Nanobody design against flavodoxin

The target is flavodoxin from the Terrabacteria group: MNVLVTTASKHGATAEIGEAIAKVLNARGHATVVMAPEEVEHVDNVDAVIIGSAVYAGHWLKSAKQLIERCQAGLVGIPVWTFSSGPIGDPPKPDEDPVDVADILTAVNTTEHRLFAGKLDVDKLGFAERAIIKALRAPSGDFRDWEAIKSWANEIGAALAG

The starting nanobody, numbered sequentially along its chain, is: EVQLQASGGGLVQAGGSLRLSCAASGSTFSGLVTAWYRQSPGKERELVAKSFDGEPYYADSVKGRFTISNDAAKNTVDLQMNSLKPEDTAVYYCNAGVDFLLSTNDADYSVWGQGTQVTVSS

Computed backbone of the complex, before any changes:
């Protein structure tokens, strides 16, 4: 299967999830490429797509939403899986889907969405962001569940095999 | 240490305008997600407008009538409310946070200001 994995990422943590998914799919024999959302012009020669985004302010990043608008006609005709990344802490919070997800799933004709924990690296934050993190006593660190991510990627790979 | 204070509420006739202001101490708004919410009696707090990196988002009920803006010189986030209707009557609250800690329903990951009452008479 020819598979596209595309992830919108602000600080790189969500892009690393996309790379891990692609690694699993390639190991299962699906020809899988990773592209930035801005670089995806069409999906004409793609058998399946995984679209992921970091969440900010309860929304997917603009580049992922623009990709969906740009490629909608092709996306509705092939299998699509989606994921969001952002929750932090133990247990990760928030645990609800981003506000955009319902419309996105309808737009690309899929029911597949997963919410994965993310990473908060205070060294990548600006001064005001750090002040808010301190005021809220928000947890920092890498909360990503790589076993859950790999398990989901294996489910996708199995579904694509038939 | 970060504190927000909302002001500018009051009584106004339907069709009128008000400008709300949210002042910050202990931080600036640069790089933050900022928002205005409102709560009518007996109802849950609802999002009115939010802003990040100059990109505004509005509830459908206020789109085209309200404008969220940042005033860096005053270190405020303002809500210009035009064409006010009686159903806009509520206590208005501002908040601020980092992008991945905010959601439509996650008050626990936001620094909130005290509310300011807006009353629109028919």
């Amino acid at each position: 299967m020819n598979v596209l994995v595309t992830t919108a990422s602000k600080h790189g943590a969500t892009a690393e999830i996309g790379e891990a998914i692609a690694k699993v799919l390639n190991a299962r024999g699906h020809a899988t490429v990773v592209m930035a959302p801005e670089e995806v012009e069409h999906v004409d020669n793609v058998d399946a797509v995984i679209i992921g985004s970091a969440v900010y302010a309860g929304h997917w990043l603009k580049s992922a939403k623009q990709l969906i608008e740009r490629c909608q006609a092709g996306l509705v005709g092939i299998p699509v899986w989606t994921f969001s990344s952002g929750p932090i802490g133990d247990p990760p919070k928030p645990d609800e889907d981003p506000v955009d997800v319902a419309d996105i799933l309808t737009a690309v004709n899929t029911t597949e969405h997963r919410l994965f924990a993310g990473k908060l690296d205070v060294d990548k934050l600006g001064f005001a962001e750090r002040a808010i993190i301190k005021a809220l006593r928000a947890p920092s660190g890498d909360f990503r569940d790589w076993e859950a991510i790999k398990s989901w990627a294996n489910e996708i790979g199995a579904a694509l095999a038939g | 240490e970060v504190q927000l204070q909302a002001s500018g509420g009051g009584l106004v006739q339907a069709g009128g305008s008000l400008r709300l202001s949210c002042a910050a101490s202990g931080s600036t708004f640069s790089g933050l997600v900022t928002a205005w919410y409102r709560q009518s009696p007996g109802k849950e707090r609802e999002l009115v407008a939010k802003s990040f990196d100059g990109e505004p988002y509005y509830a459908d009920s206020v789109k085209g009538r309200f404008t969220i803006s940042n005033d860096a010189a005053k270190n405020t986030v303002d809500l210009q409310m035009n064409s006010l209707k009686p159903e806009d009557t509520a206590v208005y609250y501002c908040n601020a946070g980092v992008d991945f800690l905010l959601s439509t329903n996650d008050a626990d990951y936001s620094v909130w200001g005290q509310g300011t009452q807006v009353t629109v008479s028919s």

Every structure and binding outcome here comes from prediction, not measurement.

1. Q: In the starting design, our template, are phenylalanine in place of Leu32 (CDR1) and tryptophan in place of Tyr109 (CDR3) tolerated without loss of affinity? A: No, predicted affinity falls. Leu32 lies against the target's helical Ala128, Glu129 and Ile132, and Tyr109 against its Lys93. Larger rings may crowd these spots, but the candidate cannot be placed reliably, so that is a guess.

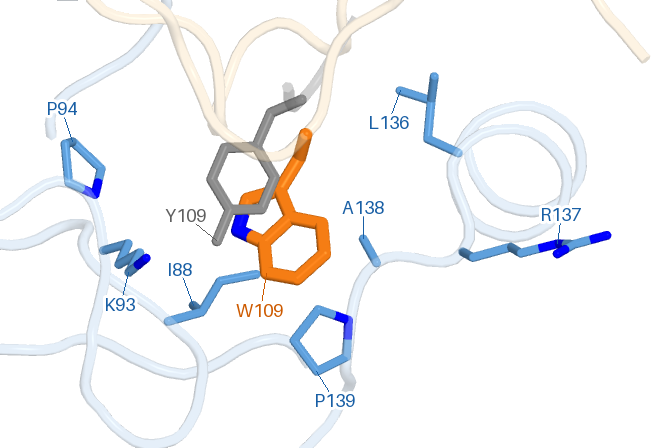
Tryptophan in place of Tyr109 near target Lys93 and Pro139, with old side chains gray, new ones orange and target residues blue. Each close-up shows one of several predicted models, with close polar atoms joined by dashes; the description keeps to bonds found in a majority of the models.

2. Q: How do tyrosine in place of Leu101 and glutamate in place of Asp108, both in CDR3, change binding? A: They boost predicted binding, and this becomes the template. Tyr101 keeps leucine's contacts with target Ile88 and Ile133, reaches Leu120, Ala138 and Pro139, and hydrogen-bonds to the Pro139 backbone. Glu108 finds no lasting partner, so the likelier cause is tyrosine, whose ring and hydroxyl suit a nonpolar patch with a polar edge.

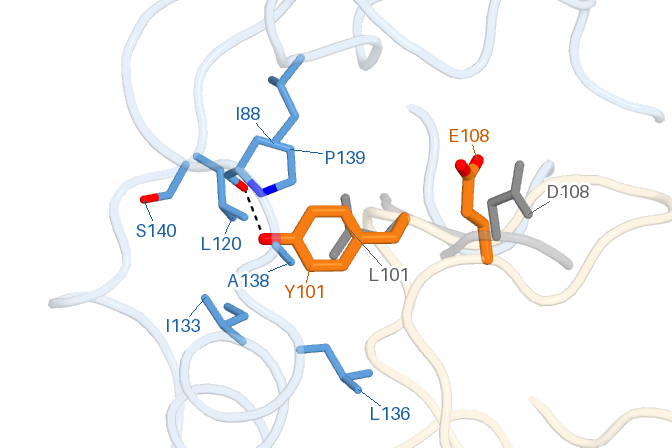
Tyrosine in place of Leu101 and glutamate in place of Asp108, with target Ile88, Leu120, Ile133 and Pro139.

3. Q: What's the effect, of phenylalanine in place of Tyr57 (CDR2), with alanine in place of Val98 and glutamate in place of Asp99 (CDR3)? A: Negative, by prediction, so the template stays. Tyr57 meets target His59, Val98 touches Glu129 and Ile132, and Asp99 forms a salt bridge with Lys10. Glutamate keeps the charge but may be too long; with the candidate's placement uncertain, no single replacement can be blamed.

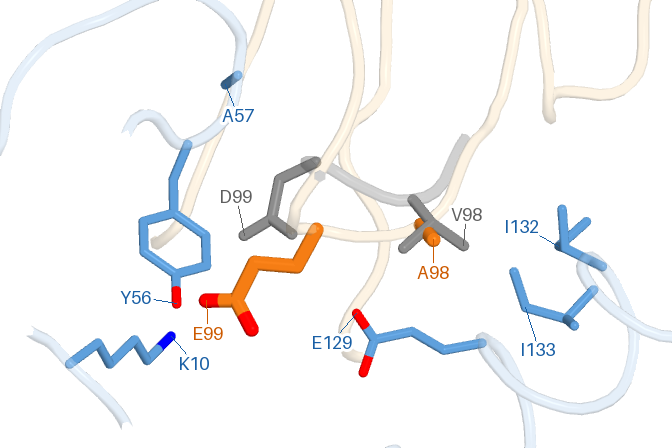
Glutamate in place of Asp99 and alanine in place of Val98, with target Lys10, Tyr56, Glu129 and Ile132.

4. Q: Can the template take tyrosine in place of Gly31 (CDR1) and leucine in place of Tyr57 without losing affinity? A: No, predicted affinity drops sharply. Gly31 only grazes target Glu129, and Tyr57 rests against His59. The candidate adds bulk at the first site and removes a ring at the second, but yields no dependable complex to show which matters.

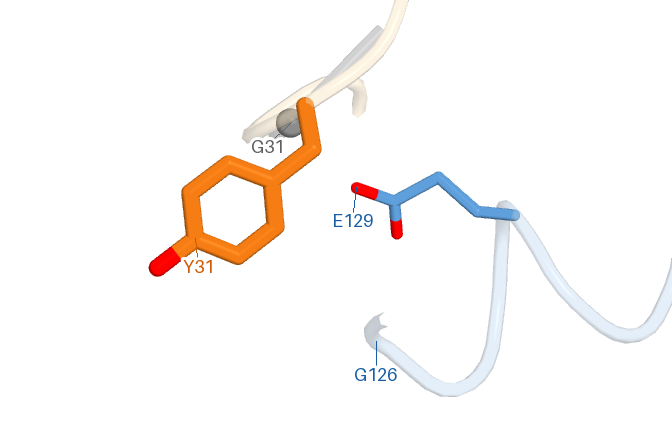
Tyrosine in place of Gly31, laid onto the template's pose, with target Gly126 and Glu129.

5. Q: What do lysine in place of Leu32 and alanine in place of Ser110 (CDR3) do to binding? A: They severely erode predicted binding. Ser110 only brushes target Leu136, whereas Leu32 covers Ala128, Glu129 and Ile132. A charged side chain may suit that partly greasy helix face poorly, even with a glutamate nearby, though the new contacts cannot be established.

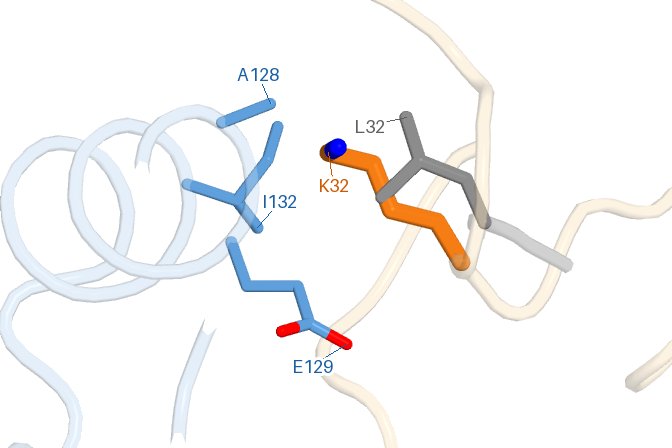
Lysine in place of Leu32, with target Ala128, Glu129 and Ile132.

6. Q: What's the effect of alanine in place of Asp99 and asparagine in place of Asp106, both in CDR3? A: Positive, the prediction says, and both are carried forward. Ala99 gives up the salt bridge to target Lys10 but keeps the Tyr56 contact and the backbone hydrogen bond with Ala57. Position 106 stays out of steady contact. Shedding negative charge may help, since Asp99 sat near target Glu129 in the starting design.

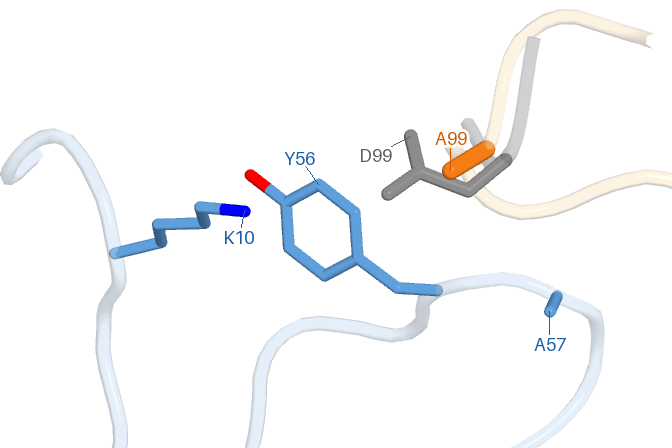
Alanine in place of Asp99, with target Lys10, Tyr56 and Ala57.

7. Q: Are glutamine in place of Tyr57 and asparagine in place of Val98 tolerated? A: Yes, with predicted affinity about unchanged, so we keep the template. Gln57 hydrogen-bonds to target His59, where tyrosine simply leaned. Asn98 loses valine's contacts with Ile132 and Ile133 but bonds to the Glu129 backbone. The polar gains may roughly offset the lost packing.

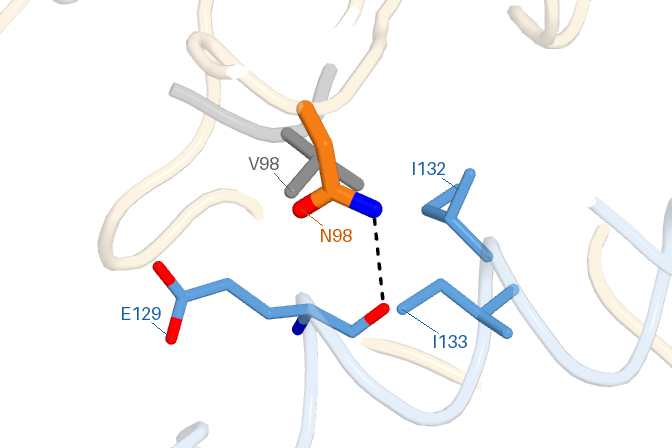
Asparagine in place of Val98, with target Glu129, Ile132 and Ile133.

8. Q: How do tryptophan in place of Leu102 and arginine in place of Ser103, both in CDR3, change binding? A: They boost predicted binding, giving a new template. Leucine scarcely reached target Gly58, while tryptophan lies against both Ala57 and Gly58, small residues that plausibly leave room for a broad ring. Arg103, like the serine, only skims Pro94 here. The binder's Lys50 also gains a hydrogen bond to target His59.

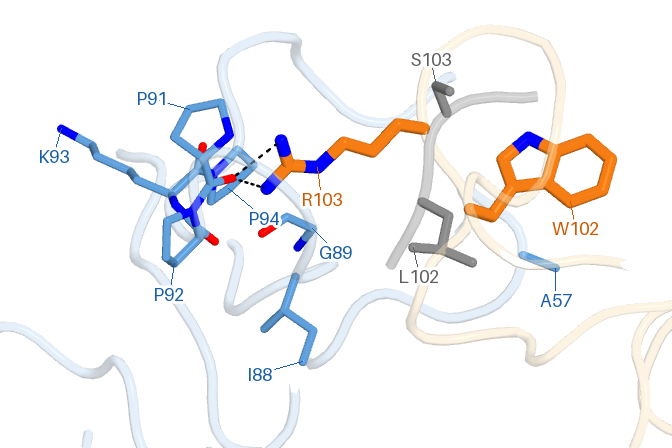
Tryptophan in place of Leu102 and arginine in place of Ser103, with target Ala57, Lys93 and Pro94.

9. Q: What's the effect of valine in place of Ala99 and isoleucine in place of Phe100, both in CDR3? A: Strongly negative, by prediction. Ala99 bonds backbone to backbone with target Ala57, and Phe100 nestles among Tyr56, Gly86, Ile88 and Leu120. Both new side chains branch close to the backbone and might disturb that pairing, but the modelled complex is too uncertain to tell.

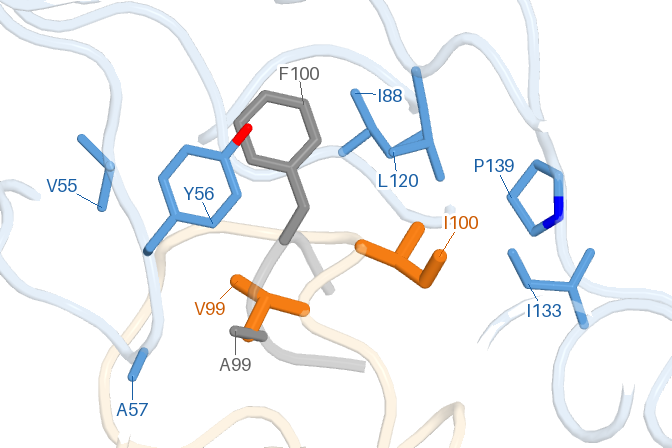
Isoleucine in place of Phe100 and valine in place of Ala99, laid onto the template's pose, with target Tyr56, Ala57, Ile88 and Leu120.

10. Q: Are leucine in place of Tyr101 and serine in place of Arg103, both original residues, tolerated? A: No, predicted affinity declines. Leu101 retains only target Ile88, losing Leu120, Ile133, Ala138 and the hydrogen bond to Pro139. Ser103 gains a hydrogen bond to Glu96, as do the binder's Thr104 and Asn105, without making up the difference. This supports a role for the tyrosine, though it is not tested alone.

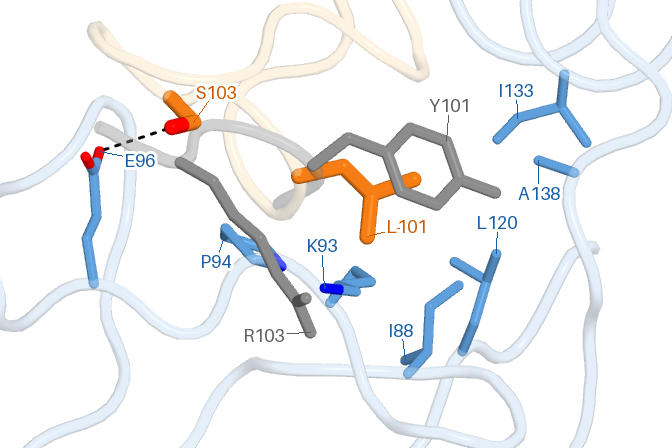
Leucine in place of Tyr101 and serine in place of Arg103, with target Ile88, Pro94, Glu96 and Leu120.

11. Q: What do methionine in place of Phe52 (CDR2) and leucine in place of Ala99 do to binding? A: They greatly erode predicted binding. Both positions still touch target Tyr56 but lose Ala57, including the backbone hydrogen bond from position 99. The binder's Trp102 loses Ala57 too. Leucine may be too large to let the two backbones meet, consistent with the candidates carrying glutamate or valine there.

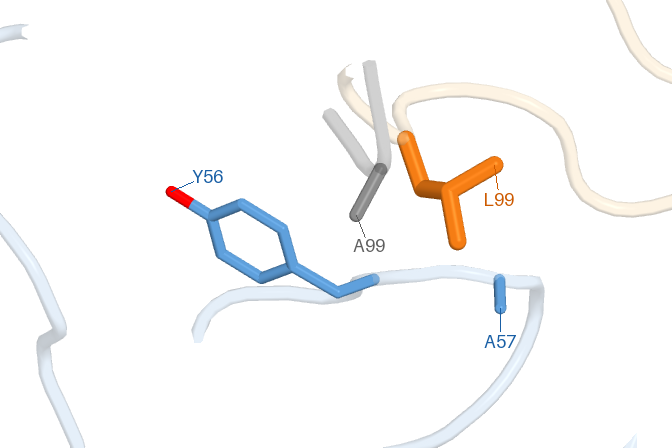
Leucine in place of Ala99, with target Tyr56 and Ala57.

12. Q: What's the effect of tyrosine in place of Phe52, glutamate in place of Phe100 and glycine in place of Thr104 (CDR3)? A: Positive, by prediction, and all three enter the template. Tyr52 keeps target Tyr56 and Ala57 and adds a hydrogen bond to Lys10. Glu100 holds Tyr56 and Leu120 but loses Gly86 and Ile88, while Gly104 bonds to Glu96 through its backbone. Meanwhile the binder's Arg103 settles against the target's Gly86, Pro87, Pro94 and Glu96. The new hydroxyl and a more flexible loop may both help, but the credit cannot be divided.

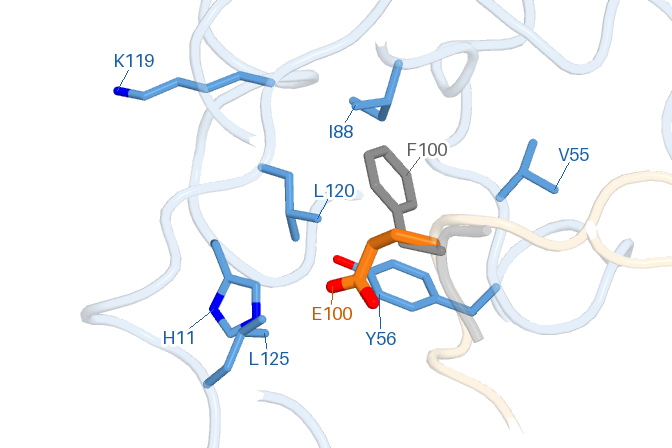
Glutamate in place of Phe100, with target His11, Tyr56, Ile88 and Leu120.

13. Q: Are serine in place of Gly31, isoleucine in place of Tyr109 and lysine in place of Ser110 tolerated? A: No, predicted affinity falls steeply. Ser31 gains a hydrogen bond to target Glu129, and Lys110, like serine, hardly reaches Leu136. Ile109 gives up tyrosine's contacts with Ala138 and Pro139, and the binder's Glu108 and Val111 lose target Lys93 and Leu136. This end of CDR3 seems to loosen.

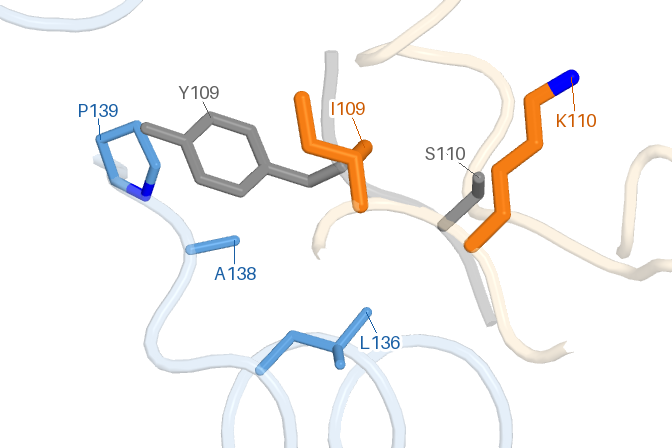
Isoleucine in place of Tyr109 and lysine in place of Ser110, with target Leu136, Ala138 and Pro139.

14. Q: How do tyrosine in place of Gly31, leucine in place of Val98 and glycine in place of Arg103 change binding? A: They erode predicted binding. Tyr31 takes over target Ala128 and Glu129 from the binder's Leu32, and Leu98 repeats valine's contacts. Arg103 hydrogen-bonds to the backbones of target Gly58 and Gly86 and lies along Pro87, Pro94 and Glu96; glycine keeps only glancing contacts there, probably the main cost.

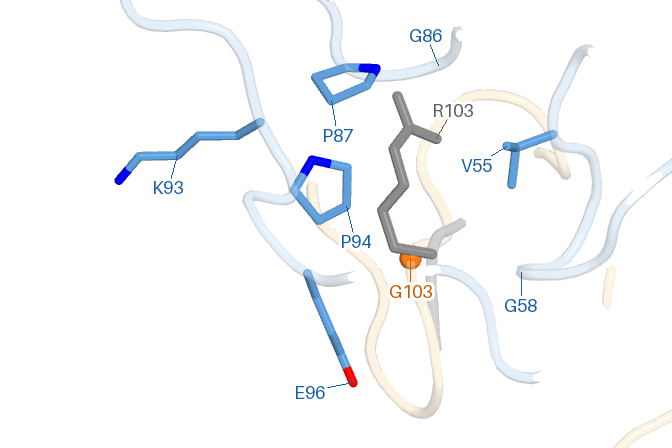
Glycine in place of Arg103, with target Gly58, Gly86, Pro87, Pro94 and Glu96.

15. Q: What's the effect of proline in place of Ala96 (CDR3) and asparagine in place of Arg103? A: Strongly negative, by prediction. Ala96 is only at the fringe of target Ile132, but proline could distort the base of the loop, and asparagine lacks arginine's reach toward target Gly86 and Glu96. No trustworthy complex emerges to confirm either idea.

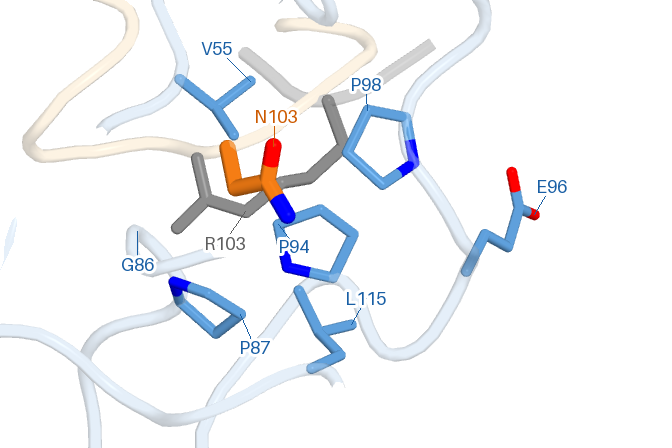
Asparagine in place of Arg103, with target Gly86, Pro87, Pro94 and Glu96.

16. Q: Are leucine in place of Val33 (CDR1) and lysine in place of Tyr101 tolerated? A: No, predicted affinity drops a long way. Leu33 touches target Ala57 as valine did. Lys101 hydrogen-bonds to the Ile88 backbone but abandons Leu120, Ile133, Ala138 and Pro139. As with leucine here, losing the ring appears to leave that nonpolar patch uncovered.

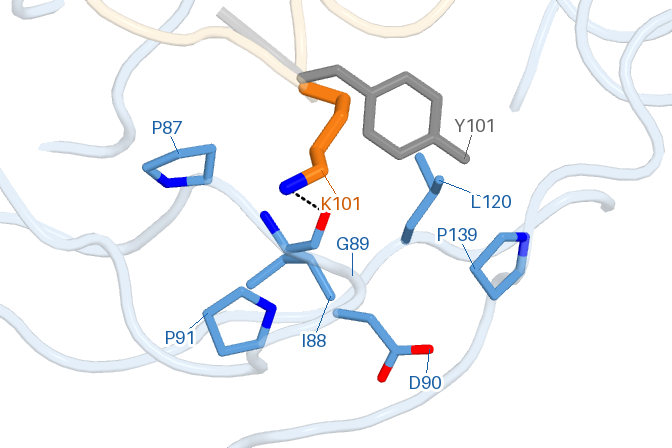
Lysine in place of Tyr101, with target Ile88, Leu120 and Pro139.

17. Q: What do phenylalanine in place of Leu32 and tryptophan in place of Arg103 do to binding? A: They heavily erode predicted binding. Phe32 keeps leucine's partners. Trp103 reaches target Val55, Pro98 and Leu115 and bonds to the Glu96 backbone, but loses arginine's hydrogen bonds to Gly58 and Gly86. A positive charge may suit the surroundings of Glu96 better, though the contacts do not fully explain so large a drop.

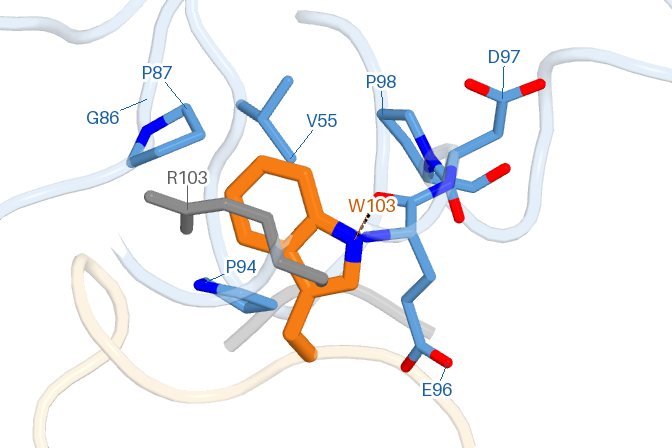
Tryptophan in place of Arg103, with target Val55, Gly86, Pro94, Glu96 and Pro98.

The best design overall is candidate 12, which carries the replacements of candidates 2, 6 and 8 along with its own. It has a confidently modelled interface and is predicted to bind far better than the start: EVQLQASGGGLVQAGGSLRLSCAASGSTFSGLVTAWYRQSPGKERELVAKSYDGEPYYADSVKGRFTISNDAAKNTVDLQMNSLKPEDTAVYYCNAGVAEYWRGNNAEYSVWGQGTQVTVSS

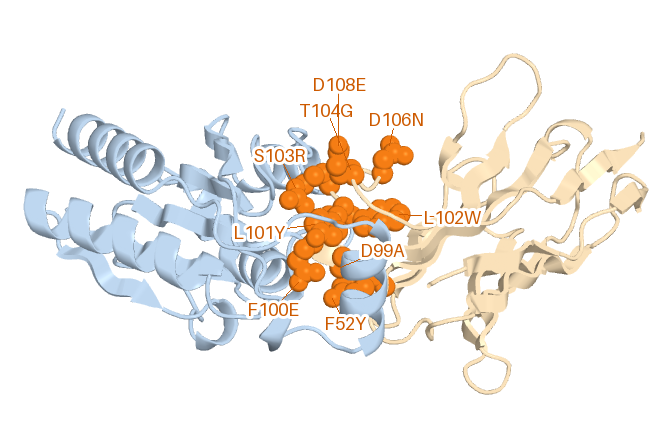
The final complex, with the target pale blue, the binder pale orange and side chains that differ from the start as orange spheres.

What does this target want? The predictions favor an interface carried mainly by CDR3, though every replacement was tested alongside others. They favor tyrosine at binder position 101, covering target Ile88, Leu120, Ile133 and Ala138 and bonding to the Pro139 backbone, with Tyr109 on the same target loop. Around target Tyr56 and Ala57, they favor a small alanine at 99 that preserves the backbone hydrogen bond, tryptophan at 102, and tyrosine at 52 to reach Lys10. Arginine at 103, followed by glycine, suits the target loops around Gly86 and Glu96, while Leu32 and Val98 cover the helix at Ile132. Positions 57, 98 and 100 can accept certain polar side chains.

The predictions disfavor candidates with anything larger than alanine at 99, a ring or charge at 32, proline at 96, or replacements of Gly31, Tyr101, Arg103 or Tyr109. A new hydrogen bond is not reliably expected to repay the loss of broad, close packing.